# Changing a nanobody against cofactor assembly of complex C subunit B

The target was cofactor assembly of complex C subunit B from *Prochlorococcus*: MIILCLVNAIAIDELSPSIQRSELIAALSSVSILLVGYLQKQVSINKPKKAVLEGTEAFYINAELPEILKNELAWGSKMILTATASSNIIIYYENKIVLKRGLFSTSVNSFKPGKTCISTSKSGKYISLVNTKYYPDKDEFESIVKNLPSLIVVPISTDGWIIVGGWSERCFTKSDEIWIEGWTKKLESIIING

The starting nanobody, numbered sequentially along its chain, was: EVQLVESGGGLVQAGGSLRLSCAASGFTVSTKAMGWYRQAPGKQRVVVASIFPGDYTDYPDSVKGRFTISRDNAKNTVYLQMNSLKPEDTAVYYCAKLVRGRYDADHWGQGTQVTVSS

A model of the two together, with the target as the first chain:
Amino acid sequence: MIILCLVNAIAIDELSPSIQRSELIAALSSVSILLVGYLQKQVSINKPKKAVLEGTEAFYINAELPEILKNELAWGSKMILTATASSNIIIYYENKIVLKRGLFSTSVNSFKPGKTCISTSKSGKYISLVNTKYYPDKDEFESIVKNLPSLIVVPISTDGWIIVGGWSERCFTKSDEIWIEGWTKKLESIIING
Amino acid sequence: EVQLVESGGGLVQAGGSLRLSCAASGFTVSTKAMGWYRQAPGKQRVVVASIFPGDYTDYPDSVKGRFTISRDNAKNTVYLQMNSLKPEDTAVYYCAKLVRGRYDADHWGQGTQVTVSS
């Protein structure tokens, strides 16, 4: 990553300063995301114990989606699962699950959006549940994985939701939340434009 | 072309019932968030029912238990069943397609008048 950013900066001649600035911003953003992910892994060795989660690994992308969207889902879901302390990611869109990746209960296909998901659609803002232990509406997510200790819900307009579950309480940083929200906006743009 | 056409409004006595229909074309109602709004004379248009993908419904306290939103996917139609009507429910009722993770709407019907007499 760092080497590729440097090669790209060197390879672009000084023909267009605005292009150079945009590429530097993109390179710095990429490096920052990787550094945050790396630091989180280093710190988590002596950090909150992972919950004991029961489930089966799965990877599913709805085959009827446009190729651009399928490719983005495959790449982005892998990045989230490897760069954050997430145990699973699921996307519900237009009455169906369009992405499942990670650890899931056998009942995951019965998932339906409930009060928490709808509240994000109403506010237009994501919700981050750093500890689900006493959350009154936690049953909404039990079909995904039982006793999921933390999760993030990001709305896709009023038509869908991205739900990212964590391995432990408080395992998602603010940077993780912002990155996941940003990726959701990119997906929404692809859906609208594509 | 997205079009929403409301029907079923009229005059009804207090305590009565009325069912509004919203025929949609240009999109599929089952996959989108839909809502019913009302506007009394001189007042802002307010939501009275919404239905989201997965068939989650939501109502303000003023109509909860009296109003029911539903849809018939085969007819591509959204309904509002209004029971135990009160004079305060008198308004123009609008069907709307919701967008952008909020109660914002990008398409509205023409509206149908509901009048509840005492």

All structures and binding effects described here were predicted by computation, not measured in experiments.

## Design 1: Val99Gln

Glutamine replaced the binder's CDR3 Val99, which grazed target Ser157 and Thr158. The predicted effect on binding was a probable wash. Gln99 only brushed target Thr158, and binder Leu98 lost its backbone hydrogen bond to that residue. Neither side chain at position 99 appeared to contribute much. The starting nanobody remained the incumbent, the best design so far.

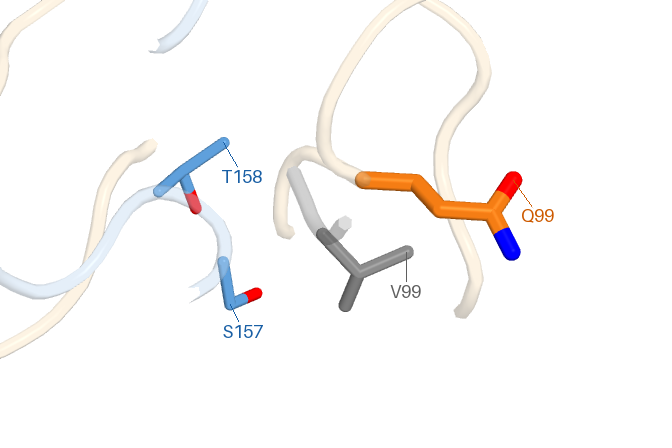
Val99Gln is shown beside target Ser157 and Thr158, with the old side chain gray, the new one orange and target residues blue. Dashes in these pictures mark polar contacts in a single prediction; some don't hold up in repeat predictions, and the text doesn't count them.

## Design 2: Ala33Gln/Tyr56Trp/Gly101Lys

One residue changed in each binding loop. CDR1 Ala33 had rested on target Thr158, and CDR2 Tyr56 on target Gly114, Lys115 and Ile118. CDR3 Gly101 had skimmed target Ser121 through Gly124 and Thr158. Predicted binding was sharply reduced, and the changes were discarded. No reliable pose emerged, so contacts could not identify the cause.

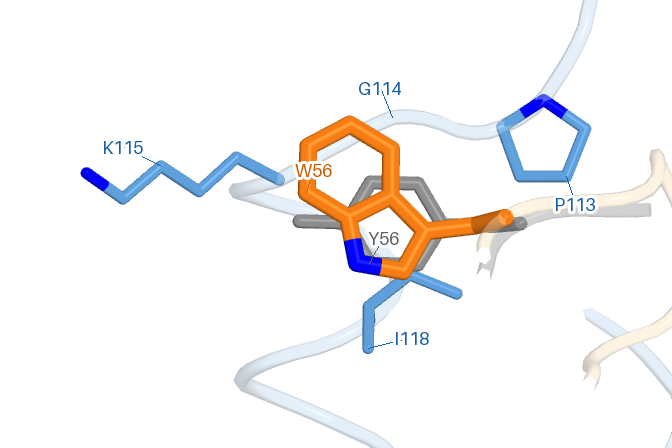
Tyr56Trp is shown with target Pro113, Gly114, Lys115 and Ile118.

## Design 3: Lys32His/Tyr56Leu/Gly101Tyr

Binder Tyr56 and Gly101 changed again, now alongside CDR1 Lys32, which formed salt bridges with target Glu94 and Asp159. When this set was modeled, the complex was greatly destabilized, and the incumbent stood. The pose was uncertain. Mostly uncharged histidine would probably replace lysine poorly between two acids, although that change was not isolated.

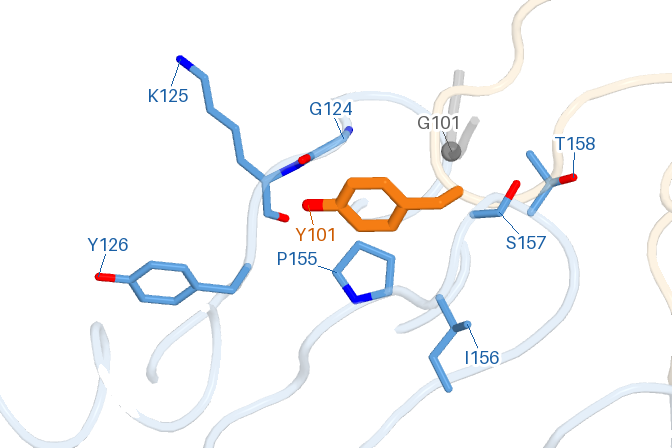
Gly101Tyr is overlaid on the incumbent's pose near target Gly124, Lys125, Ser157 and Thr158.

## Design 4: Ala33Tyr

Tyrosine replaced the small binder Ala33, which sat against target Thr158. The modeled complex seemed far more loosely bound, and alanine was kept. The variant could not be placed with confidence. Position 33 probably lacked room for a large side chain, which would also fit the result with glutamine in design 2.

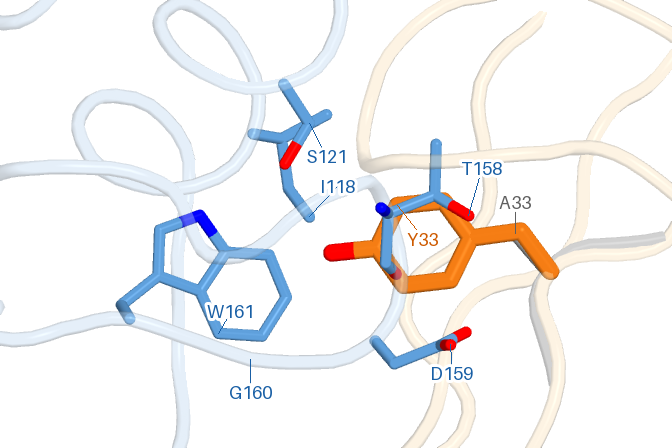
Ala33Tyr is overlaid on the incumbent's pose near target Ile118, Thr158 and Trp161.

## Design 5: Gly54Arg/Val99Tyr/Arg102Gly

The backbone of CDR2 Gly54 had hydrogen-bonded to target Asn95. In CDR3, Val99 had lightly touched target Ser157 and Thr158, and Arg102 target Ser121 through Gly124. The prediction for replacing all three was a probable severe impairment, and none was retained. No dependable pose was found. Arginine might have crowded the CDR2 turn, but the other changes could also have been responsible.

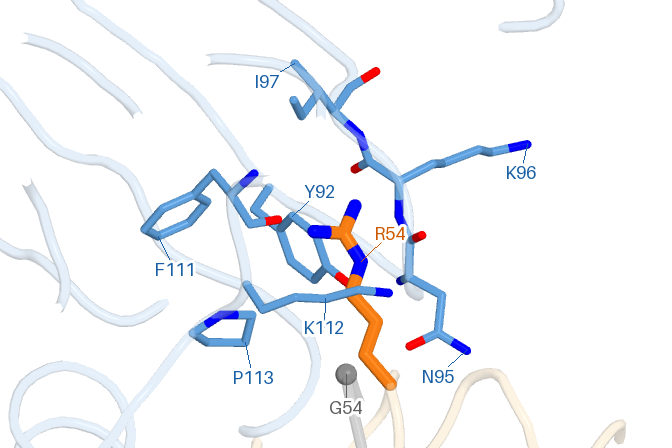
Gly54Arg is overlaid on the incumbent's pose near target Tyr92, Asn95 and Pro113.

## Design 6: Phe52Tyr/Pro53Val

Two CDR2 neighbors changed: Phe52, which lay against target Ile118, and Pro53, which met target Asp159 and Trp161. Predicted binding was tentatively improved, and this design became the incumbent.

Tyr52 reached target Ser121 and Lys122 as well as Ile118, while Val53 kept the Trp161 contact. The backbone of binder Ala33 gained a hydrogen bond to target Thr158. Binder Ser30 and Gly54 lost their backbone bonds to target Asn95, and binder Asp58 lost its salt bridge to target Lys122. Broader packing on the target helix bearing Ile118 and Lys122 may have outweighed these losses, though neither change was tested alone.

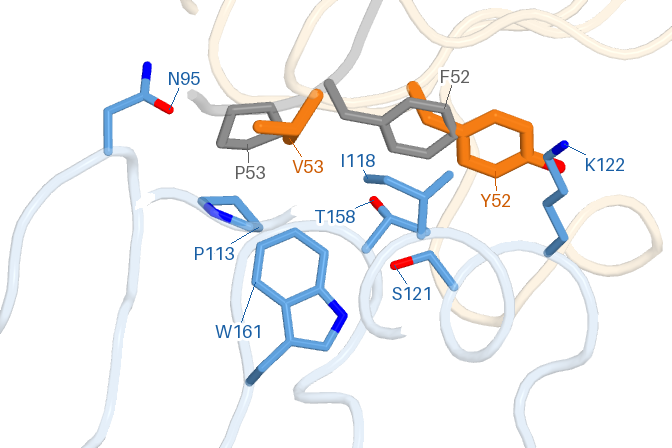
Phe52Tyr/Pro53Val is shown with target Ile118, Ser121, Lys122 and Trp161.

## Design 7: Asp58Tyr/Arg102Tyr

Tyrosines replaced CDR2 Asp58, which leaned on target Lys122, and CDR3 Arg102, which shared a backbone-to-backbone hydrogen bond with that lysine. When the pair was modeled, the complex was strongly destabilized, so the incumbent stayed. There was no trustworthy pose to explain why.

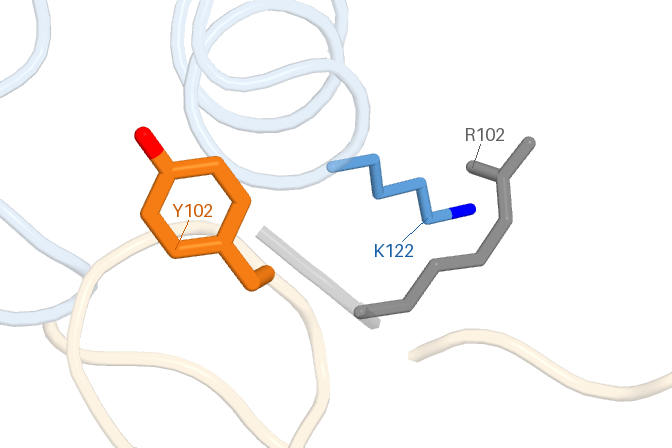
Arg102Tyr is shown with target Lys122.

## Design 8: Asp58Tyr/Leu98Ile

Asp58Tyr, beside target Lys122, was next paired with a change at CDR3 Leu98, whose backbone bonded to target Thr158. The predicted complex seemed more tightly bound, and both changes were carried forward.

Ile98 preserved the backbone bond, while Tyr58 only grazed target Lys122. Binder Val53 gained packing on target Asp159, and binder Thr57 a backbone hydrogen bond to target Lys122. Binder Thr31 and Lys32 lost packing on target Glu94 and Asp159, respectively. The benefit may have come from a small resettling of the loops. Tyr58 was evidently tolerable, which cast suspicion on Arg102Tyr in the setting of design 7.

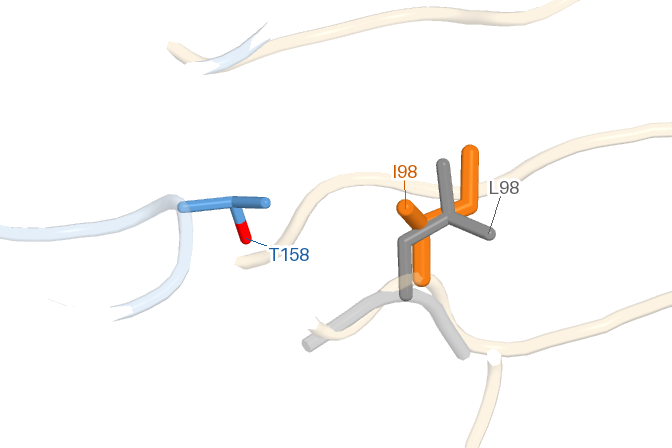
Leu98Ile is shown with target Thr158.

## Design 9: Tyr52Arg/Thr57Ser

In CDR2, arginine replaced Tyr52, which covered target Ile118, Ser121 and Lys122, and serine replaced Thr57, whose backbone bonded to that lysine. A large impairment was predicted, and the pair was dropped. The binding geometry was unresolved, but trading an aromatic ring for a positive charge beside a lysine was a plausible cause.

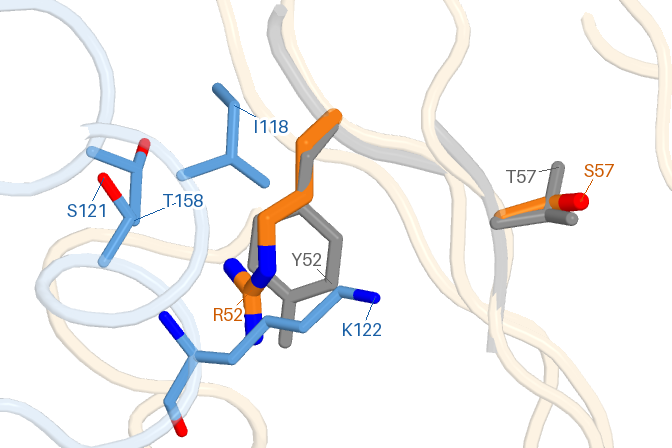
Tyr52Arg/Thr57Ser is overlaid on the incumbent's pose near target Ile118, Ser121, Lys122 and Thr158.

## Design 10: Gly101Arg/Arg102Gly

Two CDR3 residues traded places. Gly101 had shared a backbone-to-backbone hydrogen bond with target Ser121, and Arg102 had brushed target Lys122. Computed binding was tentatively reduced, and the incumbent held.

Arg101 found no lasting contact, while Gly102 skimmed target Ser121 and Lys122. Binder Thr31 and Val53 gained packing around target Glu94, but binder Ala33, Tyr52 and Thr57 lost interactions with target Thr158, Ser121 and Lys122, respectively. Position 101 may have suited only compact residues, consistent with designs 2 and 3.

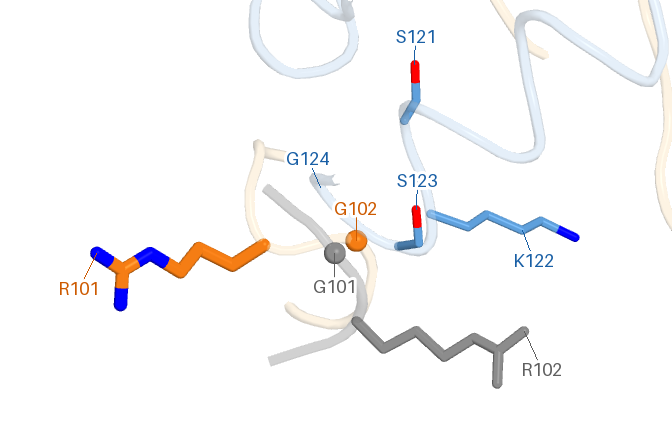
Gly101Arg/Arg102Gly is shown with target Ser121 through Gly124.

## Design 11: Tyr52Trp

Tryptophan replaced binder Tyr52, which rested on target Ile118, Ser121 and Lys122. The modeled complex seemed more tightly bound, making this the incumbent.

Trp52 kept those contacts and added target Thr158, suggesting that its larger ring better filled the space between helix and loop. Binder Arg102 regained its backbone bond to target Lys122. The predicted gain came despite the loss of backbone bonds from binder Thr57 and Gly101 and a salt bridge from binder Arg100 to target Glu188.

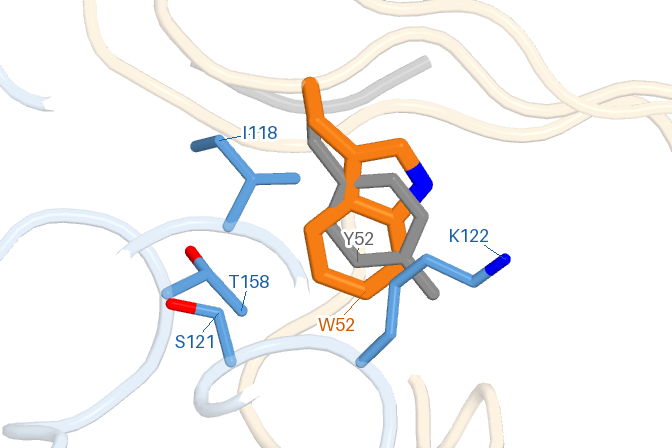
Tyr52Trp is shown with target Ile118, Ser121, Lys122 and Thr158.

## Design 12: Tyr58His/Val99Thr

More polar residues replaced binder Tyr58, by now packed against target Ile118 and Lys122, and binder Val99, whose backbone bonded to target Ser157. The predicted complex seemed much more loosely bound, and both changes were rejected. Thr99 kept the bond and binder Thr31 gained contact with target Asn95, but His58 merely grazed target Lys122. Lost packing on the helix was the likelier cause, though it was not isolated.

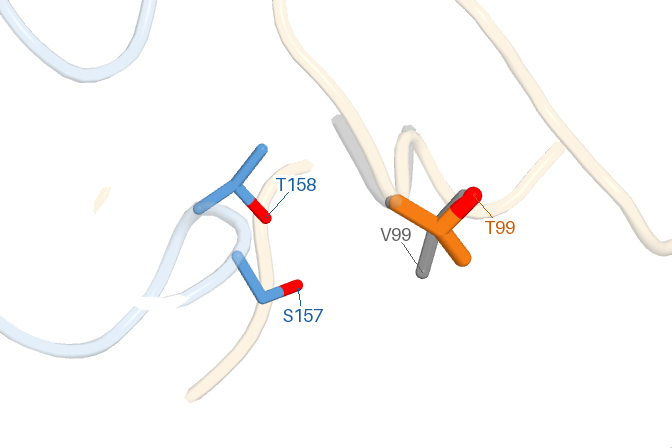
Val99Thr is shown with target Ser157 and Thr158.

## Design 13: Thr31Tyr/Gly101Pro/Arg102Tyr

CDR1 Thr31 had only brushed target Asn95 and Asp159. In CDR3, Gly101 had skimmed target Ser121 through Gly124, and Arg102 had bonded to the backbone of target Lys122. The prediction for changing all three was a probable improvement, and this design became the incumbent.

Tyr31 lay against target Glu94 and Asn95, and Pro101 against target Ser123 and Gly124. Tyr102 kept the backbone bond, packed on target Ser123 and hydrogen-bonded to its backbone. Binder Tyr103 gained a hydrogen bond to target Lys122, and binder Val53 exchanged target Asp159 for Pro113 and Ile118. Binder Ala33 and Tyr58 lost some packing. Proline may have shaped CDR3 to accommodate Tyr102, although other residues also differed from design 7.

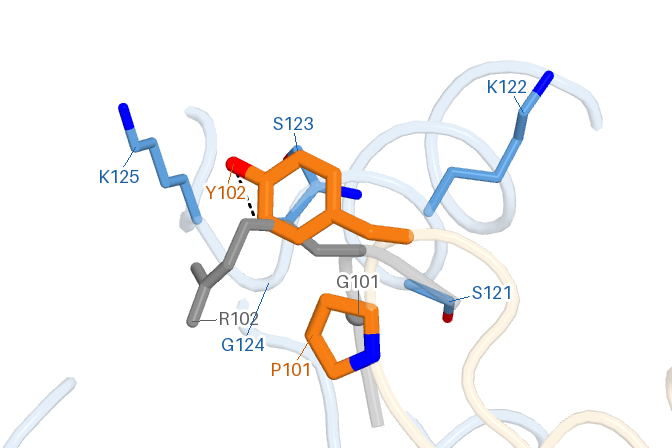
Gly101Pro/Arg102Tyr is shown with target Ser121 through Lys125.

## Design 14: Tyr56Val/Tyr103Asn

Smaller residues replaced CDR2 Tyr56, which covered target Gly114, Lys115 and Ile118, and CDR3 Tyr103, which hydrogen-bonded to target Lys122. When the pair was modeled, the complex's stability was essentially unaffected, and the incumbent remained. Val56 retained only target Ile118, and Asn103 scarcely reached target Lys122, against which binder Tyr58 packed again. Either the two rings contributed little, or that restored contact compensated.

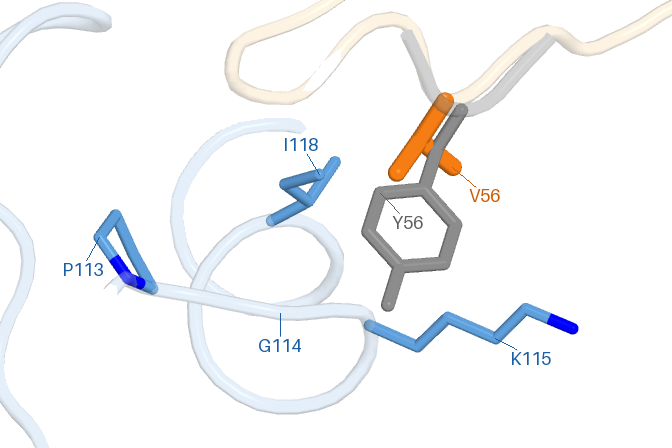
Tyr56Val is shown with target Pro113, Gly114, Lys115 and Ile118.

## Design 15: Tyr31Thr

Binder Tyr31, which lay on target Glu94 and Asn95, reverted to threonine. In the model, the complex was destabilized, so tyrosine stayed. Thr31 touched only target Asn95, and binder Val53 lost target Ile118, although binder Tyr58 regained target Lys122. This single change showed that Tyr31 contributed to predicted binding, probably because its ring spanned both loop residues.

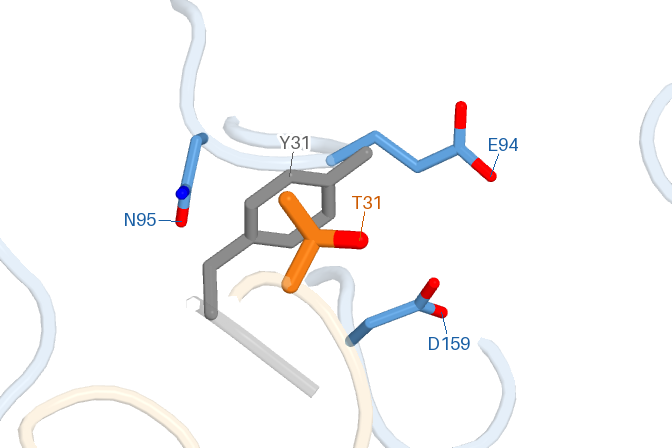
Tyr31Thr is shown with target Glu94, Asn95 and Asp159.

## Thr31Tyr/Phe52Trp/Pro53Val/Asp58Tyr/Leu98Ile/Gly101Pro/Arg102Tyr

Design 13 was the best overall, with a confidently modeled interface and far better predicted binding than the starting nanobody.

Its sequence was: EVQLVESGGGLVQAGGSLRLSCAASGFTVSYKAMGWYRQAPGKQRVVVASIWVGDYTYYPDSVKGRFTISRDNAKNTVYLQMNSLKPEDTAVYYCAKIVRPYYDADHWGQGTQVTVSS

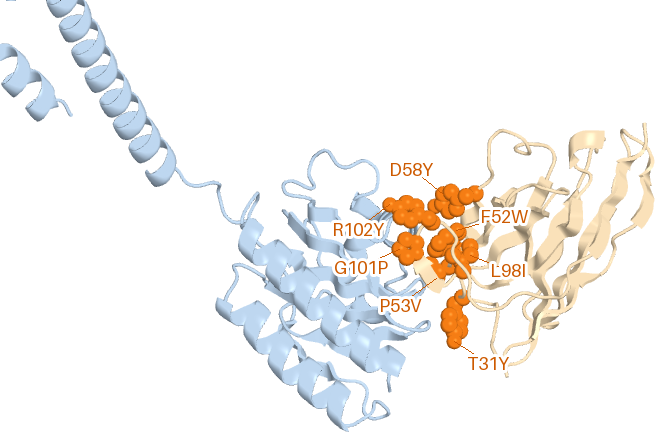
The whole final complex is shown with the target pale blue, the binder pale orange and side chains differing from the start as orange spheres.

The predictions favored a hydrophobic CDR2 surface against the target helix. This meant a large aromatic at binder position 52, best of all tryptophan, supported by Val53 against target Pro113, Ile118 and Trp161, and by Tyr58 against target Ile118. In CDR1, they favored a ring at position 31 over target Glu94 and Asn95, with positive Lys32 bridging target Glu94 and Asp159. In CDR3, the preferred design used backbone hydrogen bonds from Ile98 to target Thr158 and from Tyr102 to target Lys122, with compact Pro101 against target Ser123 and Gly124. Binder Tyr56 and Tyr103 appeared replaceable.

The predictions most directly disfavored bulk at binder position 33. On the weaker evidence of combined changes, they also argued against replacing Lys32, against arginine at 52 or 54, histidine at 58 or large side chains at 101, and against introducing Tyr102 without its accompanying changes.